# Reading an antibody interface on a LuxR-family regulator

The surface this antibody covers is a short stretch of helices and adjoining loops, where greasy side chains sit among polar and charged ones. It belongs to a LuxR-family regulatory protein from Enterobacteriaceae, and the binder is an Fv with a heavy chain (HC) and a light chain (LC).

Target: MLKIKNDYFTLSVDLSSGRLTRKEKEIIRLLLAGYDAMTVSILTERSVKTVSTQKLSAYKKLGVKSDLTLFPVLIKRWGMQVSCHTQPLISGRPADAGSDLTHESGQ

Starting binder: VH: EVQLVESGGGLVQPGGSLRLSCAASGFTVSNYLIHWVRQSPGKGLEWVARIYAGRGLTRYADSVKGRFTISADTSKNTAYLQMNSLRAEDTAIYYCSRSKVSGSGPLDYWGQGTLVTVSS VL: DIQMTQSPILLSASVGDRVTITCRASQDILNLLAWYQQRTNGSPRLLIYSASTLYSGVPSRFSGSRSGTDFTLTISSLQPEDIADYYCQQSASLPYTFGAGTKVEIK

This is the structural model for those sequences.
Amino acid sequence: MLKIKNDYFTLSVDLSSGRLTRKEKEIIRLLLAGYDAMTVSILTERSVKTVSTQKLSAYKKLGVKSDLTLFPVLIKRWGMQVSCHTQPLISGRPADAGSDLTHESGQ
Amino acid sequence: EVQLVESGGGLVQPGGSLRLSCAASGFTVSNYLIHWVRQSPGKGLEWVARIYAGRGLTRYADSVKGRFTISADTSKNTAYLQMNSLRAEDTAIYYCSRSKVSGSGPLDYWGQGTLVTVSS
Amino acid sequence: DIQMTQSPILLSASVGDRVTITCRASQDILNLLAWYQQRTNGSPRLLIYSASTLYSGVPSRFSGSRSGTDFTLTISSLQPEDIADYYCQQSASLPYTFGAGTKVEIK
């Protein structure tokens, strides 16, 4: 059972039947936490090539075809539970959590 | 604007020590990887060391491991390279540079370099 | 270590010429290759990253491409200010490694 919490949501998924190695699980956990391959490489002290190879091996075992489909596949085929952290929204305006409308300032 | 300014180079005898400084401005050192890269006529451009001060992670080229120590003082926004047991083959211009932690990791800004000469 | 074999060592061309510099990696480095320009008495300057992405502020006459482990920097119309040494560099695996360089001069 993988459980991940970040600023936006809590994720829970059982991937045990996927036969992932310990290193492959670690990579999936870090990707679900929002880190890219370079950051995973730095944090795990593995080369980017090694991280990429292990990611692709995990994706093959999970039925994931691309980085963009990791969440949909885990939700649809693996039953990943997603619990969003509620935050106050401005009354009378559309909710844009998870939307790609305007990315807030940071810029 | 982003700037990196190296200092501390000079002439030193074999077996000696020297500490280089890389003063950063326009960005926070702990949010980036800071690198030392050296350039010599014999070996060209050679990566030496890297620090991710935000996580306390350091990496070194094999040719300098055990002799050089990369560090950072985040309150001064400055990285350092302590060079011990210096050898003639360490003679080079030493650049500091940075890269983002994410993405492809290019060295997007470089200092002007500081010359280290190791000679009897 | 990943060797980066750069050619030619010296390139003489006329202003306005299309010039091409190549770099071959000894192993797969994905697209994790950067190109740098170094003018006489200057520091390296980033031109291209991720094999083909133009860095901000770099003239559009510079472009990069990848075919497997072969990488190419192209200057579509050589200008006098492009006289410099050019280096490729891989960031896929530590130690990061550089090509030996290509000197570009006006004939």

All structures and binding outcomes here are computed, and none has been tested experimentally. Numbering is sequential along each chain.

At the start, HC L33, Y52 and L57 gather around target I42, while HC R55 hydrogen-bonds to target Y35. CDR-H3 meets target D36 and T39, and LC L32 and A92 meet target V48. Each step alters the parent, meaning the best design so far.

## The heavy-chain loops and their light-chain neighbors

Step 1. Can the HC P106A variant out-bind the starting design?

Result: Yes, it is predicted to, and it becomes the parent.

Neither proline nor alanine at this CDR-H3 position keeps steady contact with the target, but the pose shifts. Proline restricts the backbone, so removing it may let the loop settle differently.

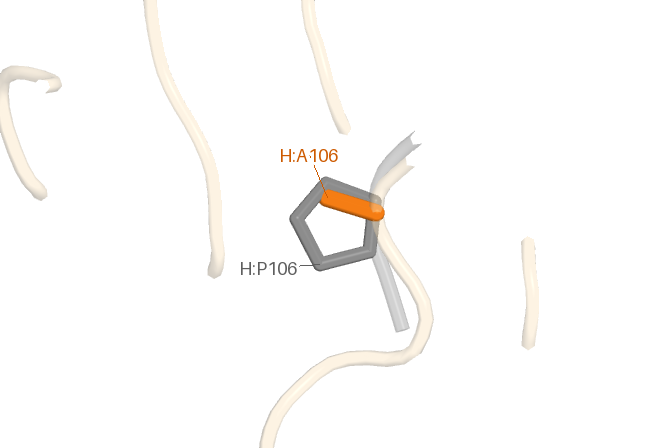
HC P106A, with no target residue near enough to draw; close-ups show old side chains in gray, new ones in orange and target residues in blue. Only one of the repeated predictions is pictured each time, with dashes for its possible hydrogen bonds; the text follows the consensus of the predictions, so the two can differ.

Step 2. Does HC V101P/S102R with LC L30D strengthen or weaken the complex?

Result: It weakens the predicted complex greatly.

In the parent, HC V101 rests against target T39 and makes a backbone hydrogen bond to it. HC S102 grazes target D36, M38 and T39, and LC L30 grazes target V48, K49 and S52. The variant has no reliable pose. Proline could disturb the backbone bond, but the three changes cannot be separated.

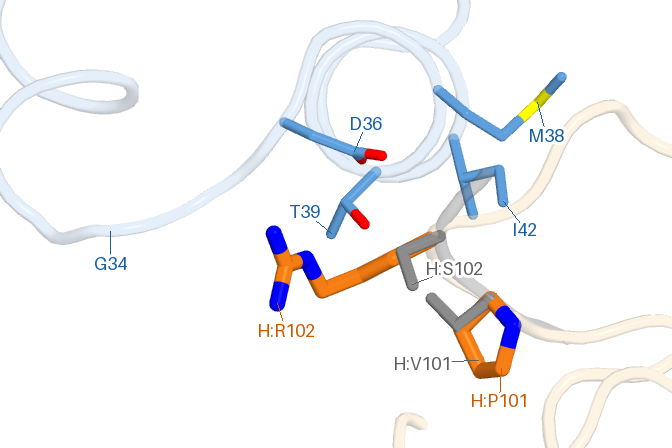
HC V101P/S102R overlaid on the parent's pose, near target D36, M38 and T39.

Step 3. Is the HC L57G variant going to bind the target worse?

Result: Yes, far worse in the prediction.

HC L57, in CDR-H2, lies against target I42 and L43. With glycine, no convincing complex emerges. Removing the side chain probably uncovers this hydrophobic pair and loosens the loop.

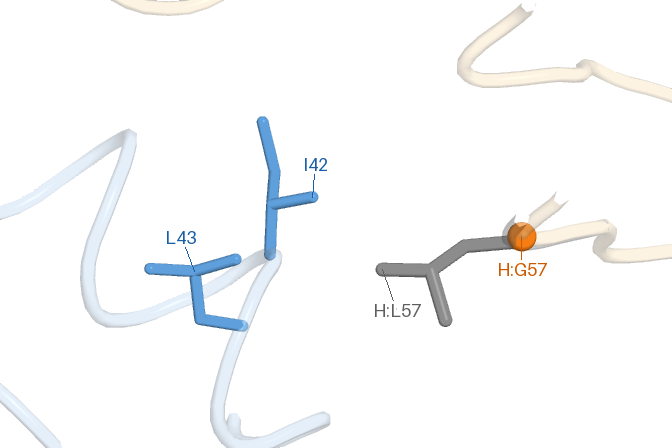
HC L57G overlaid on the parent's pose, beside target I42 and L43.

Step 4. Would HC G105P with LC D28P/A92Y bind more tightly or more loosely than the parent?

Result: Much more loosely, as modelled.

HC G105 skims target M38, LC D28 leans on target K49, and LC A92 shares a backbone-to-backbone hydrogen bond with target V48. The variant's placement is uncertain. Two prolines could reshape their loops, or tyrosine could crowd the backbone pairing.

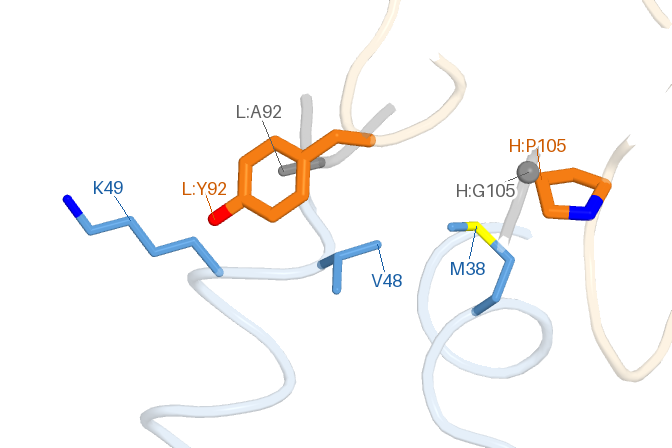
LC A92Y and HC G105P with target M38, V48 and K49.

Step 5. Were the binder to carry HC V101F, how would it fare against the parent?

Result: Its predicted binding is far worse.

Valine's packing and backbone bond at target T39 give way to an unsettled pose. Phenylalanine is also hydrophobic, so the trouble is plausibly shape: a large ring may not sit where the compact valine does.

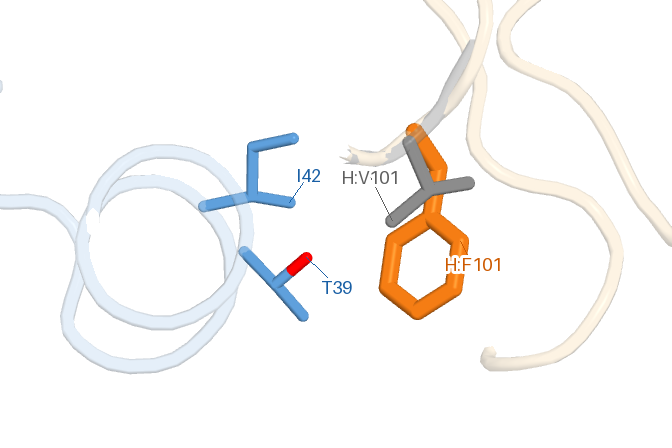
HC V101F overlaid on the parent's pose, next to target T39 and I42.

Step 6. Which word fits the binding of HC R55K/G105F with LC L30I: stronger or weaker?

Result: Weaker, by a wide predicted margin.

HC R55 hydrogen-bonds to target Y35 and lies along target L43, while the other two positions touch only lightly. The variant finds no dependable pose. Lysine keeps the charge but lacks arginine's reach and range of hydrogen bonds, though either accompanying change could be responsible.

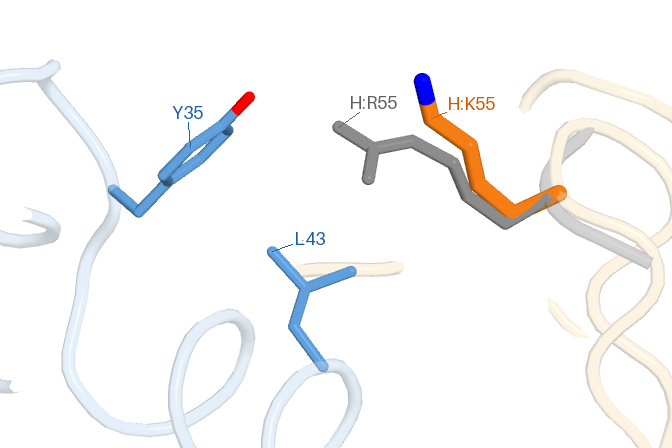
HC R55K overlaid on the parent's pose, with target Y35 and L43.

## The rim of the interface

Step 7. Can LC L30R out-bind the parent?

Result: No, it is predicted to fall far short.

This CDR-L1 leucine only brushes target V48, K49 and S52, yet arginine leaves the complex without a clear pose. A positive charge near target K49 may be unwelcome. Aspartate and isoleucine also appeared in poor variants, but with other changes, so charge remains a guess.

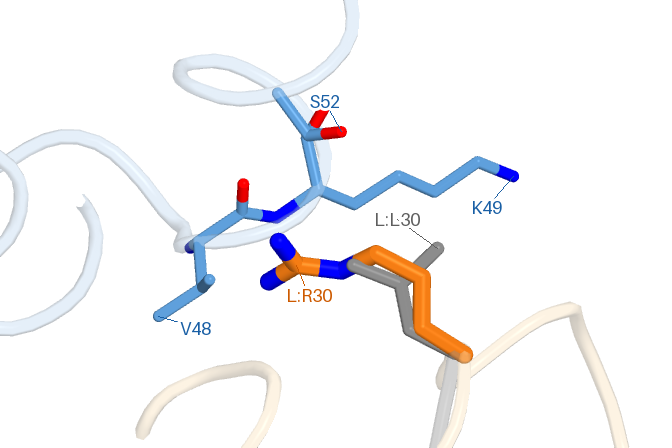
LC L30R overlaid on the parent's pose, near target V48, K49 and S52.

Step 8. Does HC S102N strengthen or weaken the complex?

Result: It weakens the modelled complex sharply.

Serine makes glancing contact with target D36, M38 and T39, and asparagine yields no trustworthy pose. The position lies between HC V101 and G103, which both bond to the target through their backbones, so there may be little room for anything larger.

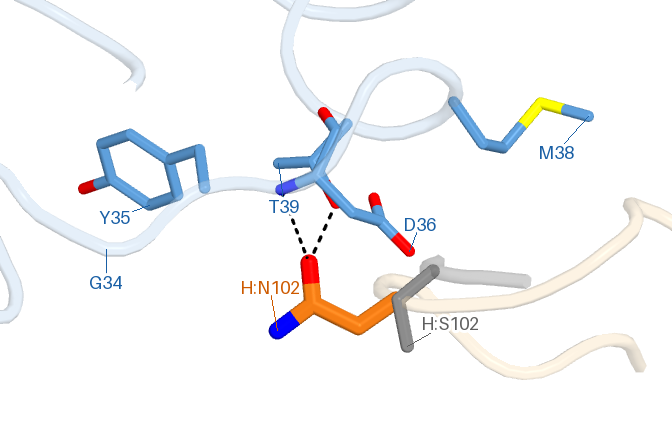
HC S102N beside target Y35, D36, M38 and T39.

Step 9. Is HC L57Y going to bind worse?

Result: Yes, it is expected to bind far worse.

Tyrosine replaces the leucine covering target I42 and L43, and the binder can no longer be placed with confidence. Together with glycine in step 3, this suggests the parent needs a medium-sized hydrophobic side chain here.

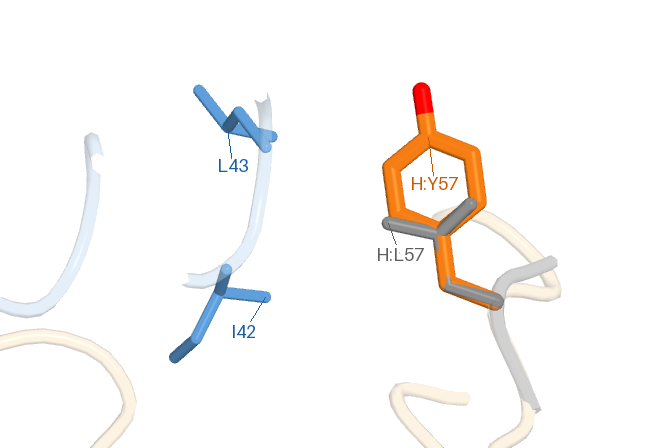
HC L57Y overlaid on the parent's pose, against target I42 and L43.

## The loops around target M38, T39 and V48

Step 10. Would HC S99A/S104N with LC A92E bind more tightly or more loosely?

Result: Far more loosely, the prediction says.

HC S99 has no lasting target contact, HC S104 skims target M38, and LC A92 pairs with the backbone of target V48. No firm pose survives. As in step 4, enlarging LC A92 is a suspect, but it is never tested alone.

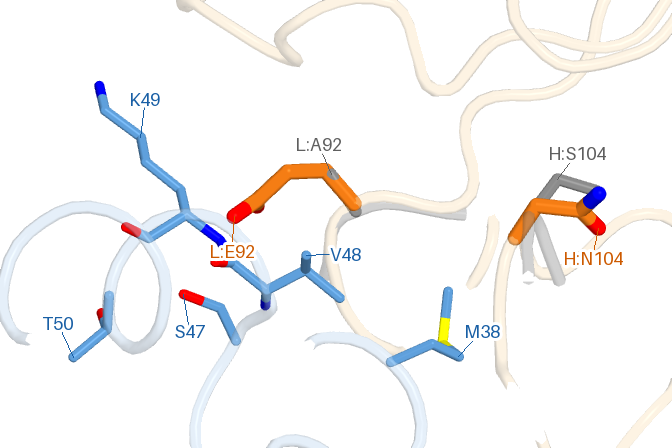
LC A92E and HC S104N overlaid on the parent's pose, near target M38, S47, V48 and K49.

Step 11. Were the binder to carry LC L32F, how would it fare?

Result: Better than the parent in predicted binding, so the change is carried forward.

Leucine and phenylalanine both pack against target M38 and V48. With the partners unchanged, the gain probably comes from fit: a broad, flat ring can cover these two nonpolar side chains more fully.

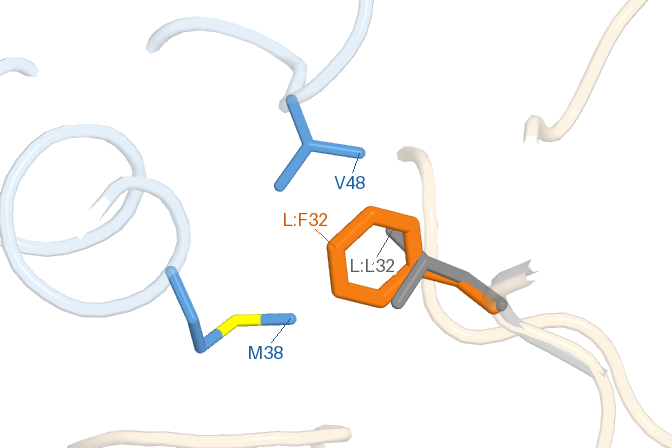
LC L32F with target M38 and V48, the old binder overlaid on the new pose.

Step 12. Is the binding of HC V101Y stronger or weaker?

Result: Weaker, as computed.

Tyrosine keeps the packing and backbone bond at target T39 and adds a backbone-to-backbone bond, but the pose shifts. As with phenylalanine, a ring seems hard to accommodate here, and the extra bond does not compensate.

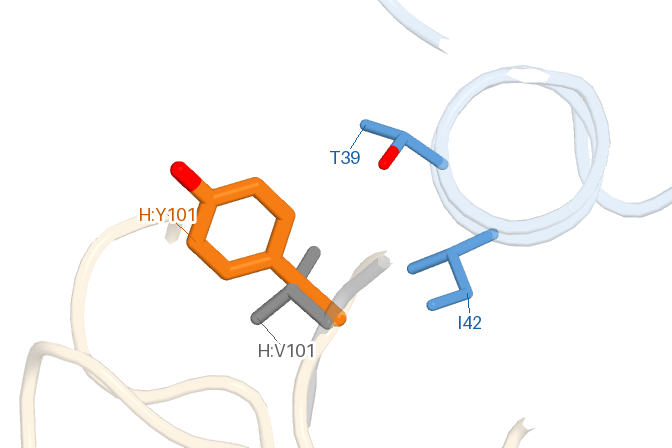
HC V101Y next to target T39 and I42.

Step 13. Can HC S104Y out-bind the parent?

Result: No, the prediction is roughly a tie, and the parent stays.

Serine's faint touch on target M38 disappears, and tyrosine finds no steady partner. Elsewhere, LC L30 comes to rest on target V48. The ring is apparently tolerated because it stays clear of the main interface.

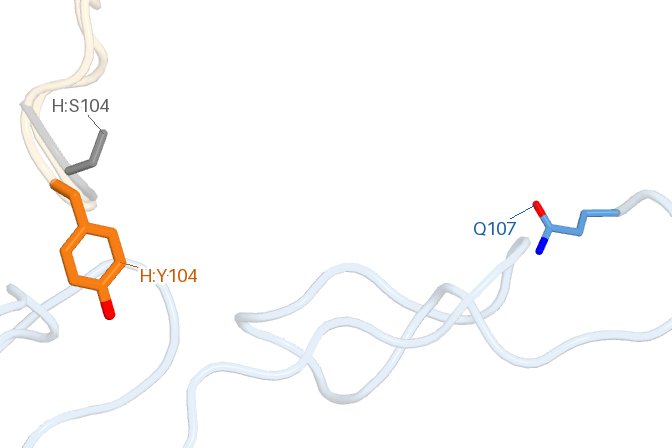
HC S104Y with target Q107.

Step 14. Does HC S99D strengthen or weaken the complex?

Result: It weakens predicted binding severely.

Serine here has no regular target contact, yet aspartate leaves the pose unresolved. The contacts do not explain this, although a charge at the base of CDR-H3 might disturb the loop.

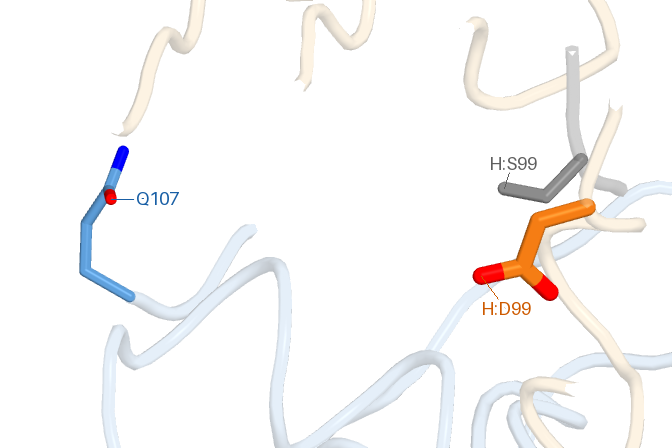
HC S99D with target Q107.

## CDR-H2 and the light-chain edge

Step 15. Is HC Y52I going to bind worse?

Result: Yes, much worse by prediction.

Isoleucine still packs against target I42, as tyrosine does, but HC R55 loses its hydrogen bond to target Y35. The aromatic ring may both cover the target and help position its CDR-H2 neighbor.

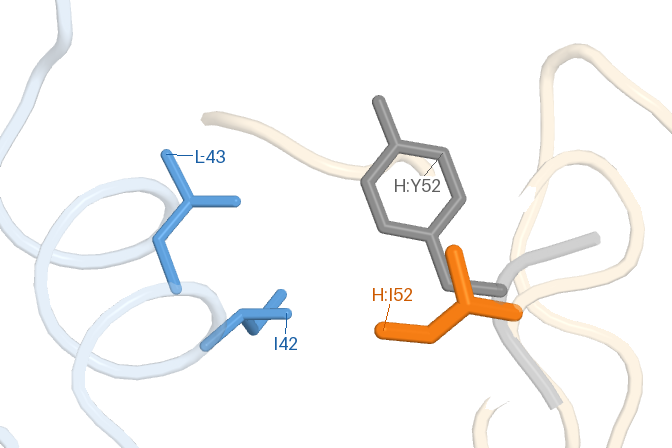
HC Y52I beside target I42 and L43.

Step 16. Would HC N31D/Y52W with LC S93D bind more tightly or more loosely?

Result: More tightly, as modelled, and all three changes enter the parent.

Where HC Y52 packs only on target I42, tryptophan spans target T39, I42 and L43. LC D93 turns serine's light touch on target S47 into packing, while HC position 31 has no steady contact before or after. HC R55 stops packing on target L43, and HC V101 on target T39. The larger ring seems to take over that surface, but no change can be credited alone.

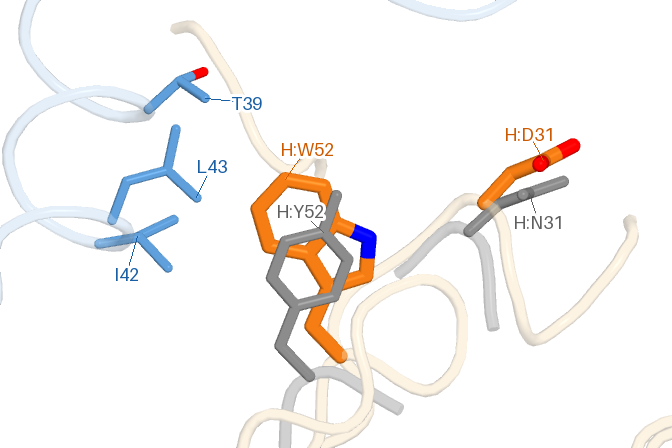
HC N31D/Y52W with target T39, I42 and L43.

Step 17. Were the binder to carry LC S91E, how would it fare?

Result: Likely worse than the parent, going by the prediction.

Serine grazes target M38, and glutamate grazes target V48 too, bringing charge to a nonpolar patch. LC D28 trades its packing and salt bridge with target K49 for a backbone hydrogen bond. HC R50 leaves target I42, while HC L57 gains target L43. The losses seem to outweigh the gains.

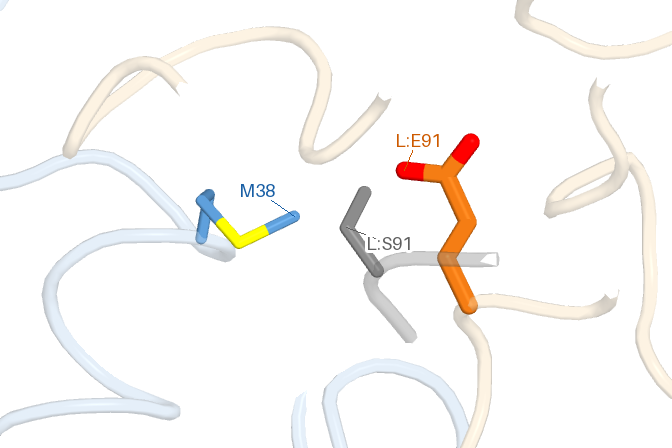
LC S91E near target M38.

Step 18. Is the binding of HC A53S with LC L30G/F32L stronger or weaker?

Result: Weaker in the model, so the parent stands.

HC position 53 has no steady contact either way. Glycine removes LC L30's packing on target K49, and LC D28 loses both its packing and its salt bridge there. LC L32 still meets target M38 and V48, and HC L57 gains target L43. Undoing step 11 and uncovering the lysine could each contribute.

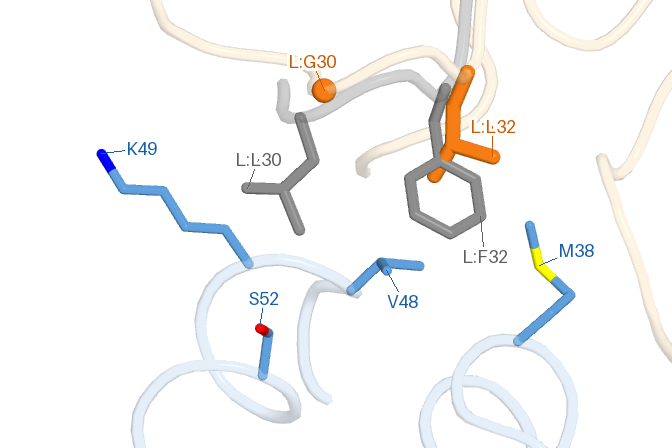
LC L30G/F32L with target M38, V48, K49 and S52.

## What this target wants

The best design comes from step 16 and carries HC N31D/Y52W/P106A with LC L32F/S93D. It has a confidently modelled interface and is predicted to bind far better than the start.

Final binder: VH: EVQLVESGGGLVQPGGSLRLSCAASGFTVSDYLIHWVRQSPGKGLEWVARIWAGRGLTRYADSVKGRFTISADTSKNTAYLQMNSLRAEDTAIYYCSRSKVSGSGALDYWGQGTLVTVSS VL: DIQMTQSPILLSASVGDRVTITCRASQDILNFLAWYQQRTNGSPRLLIYSASTLYSGVPSRFSGSRSGTDFTLTISSLQPEDIADYYCQQSADLPYTFGAGTKVEIK

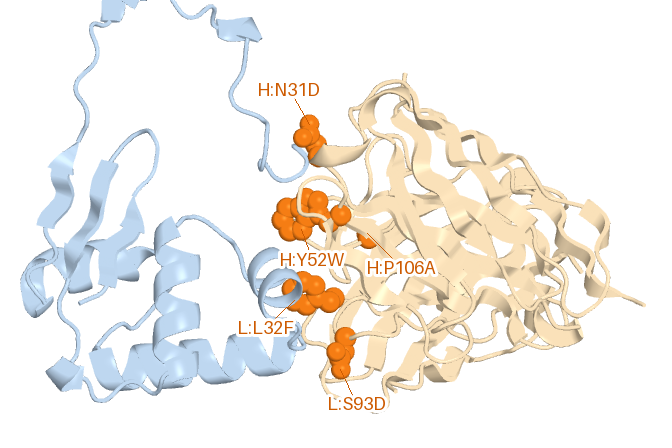
The final complex, with the target in pale blue, the binder in pale orange and side chains that differ from the start as orange spheres.

The predictions favor aromatic cover on two patches. At HC 52, a large ring lies over target T39, I42 and L43, with HC L33 and R50 also against target I42. At LC 32, phenylalanine covers target M38 and V48.

Around these, the favored design keeps hydrogen bonds from HC R55 to target Y35, and from the backbones of HC V101, HC G103 and LC A92 to target T39, D36 and V48, respectively. LC D28 supplies an acid for target K49, LC L30 packs on the same lysine, and LC D93 rests on target S47.

Some positions with little direct contact matter too. The predictions prefer alanine to proline at HC 106 and support keeping serine at HC 99, HC 102 and LC 91. They argue against rings at HC 101, glycine or tyrosine at HC 57, isoleucine at HC 52, arginine at LC 30, and acids at HC 99 or LC 91.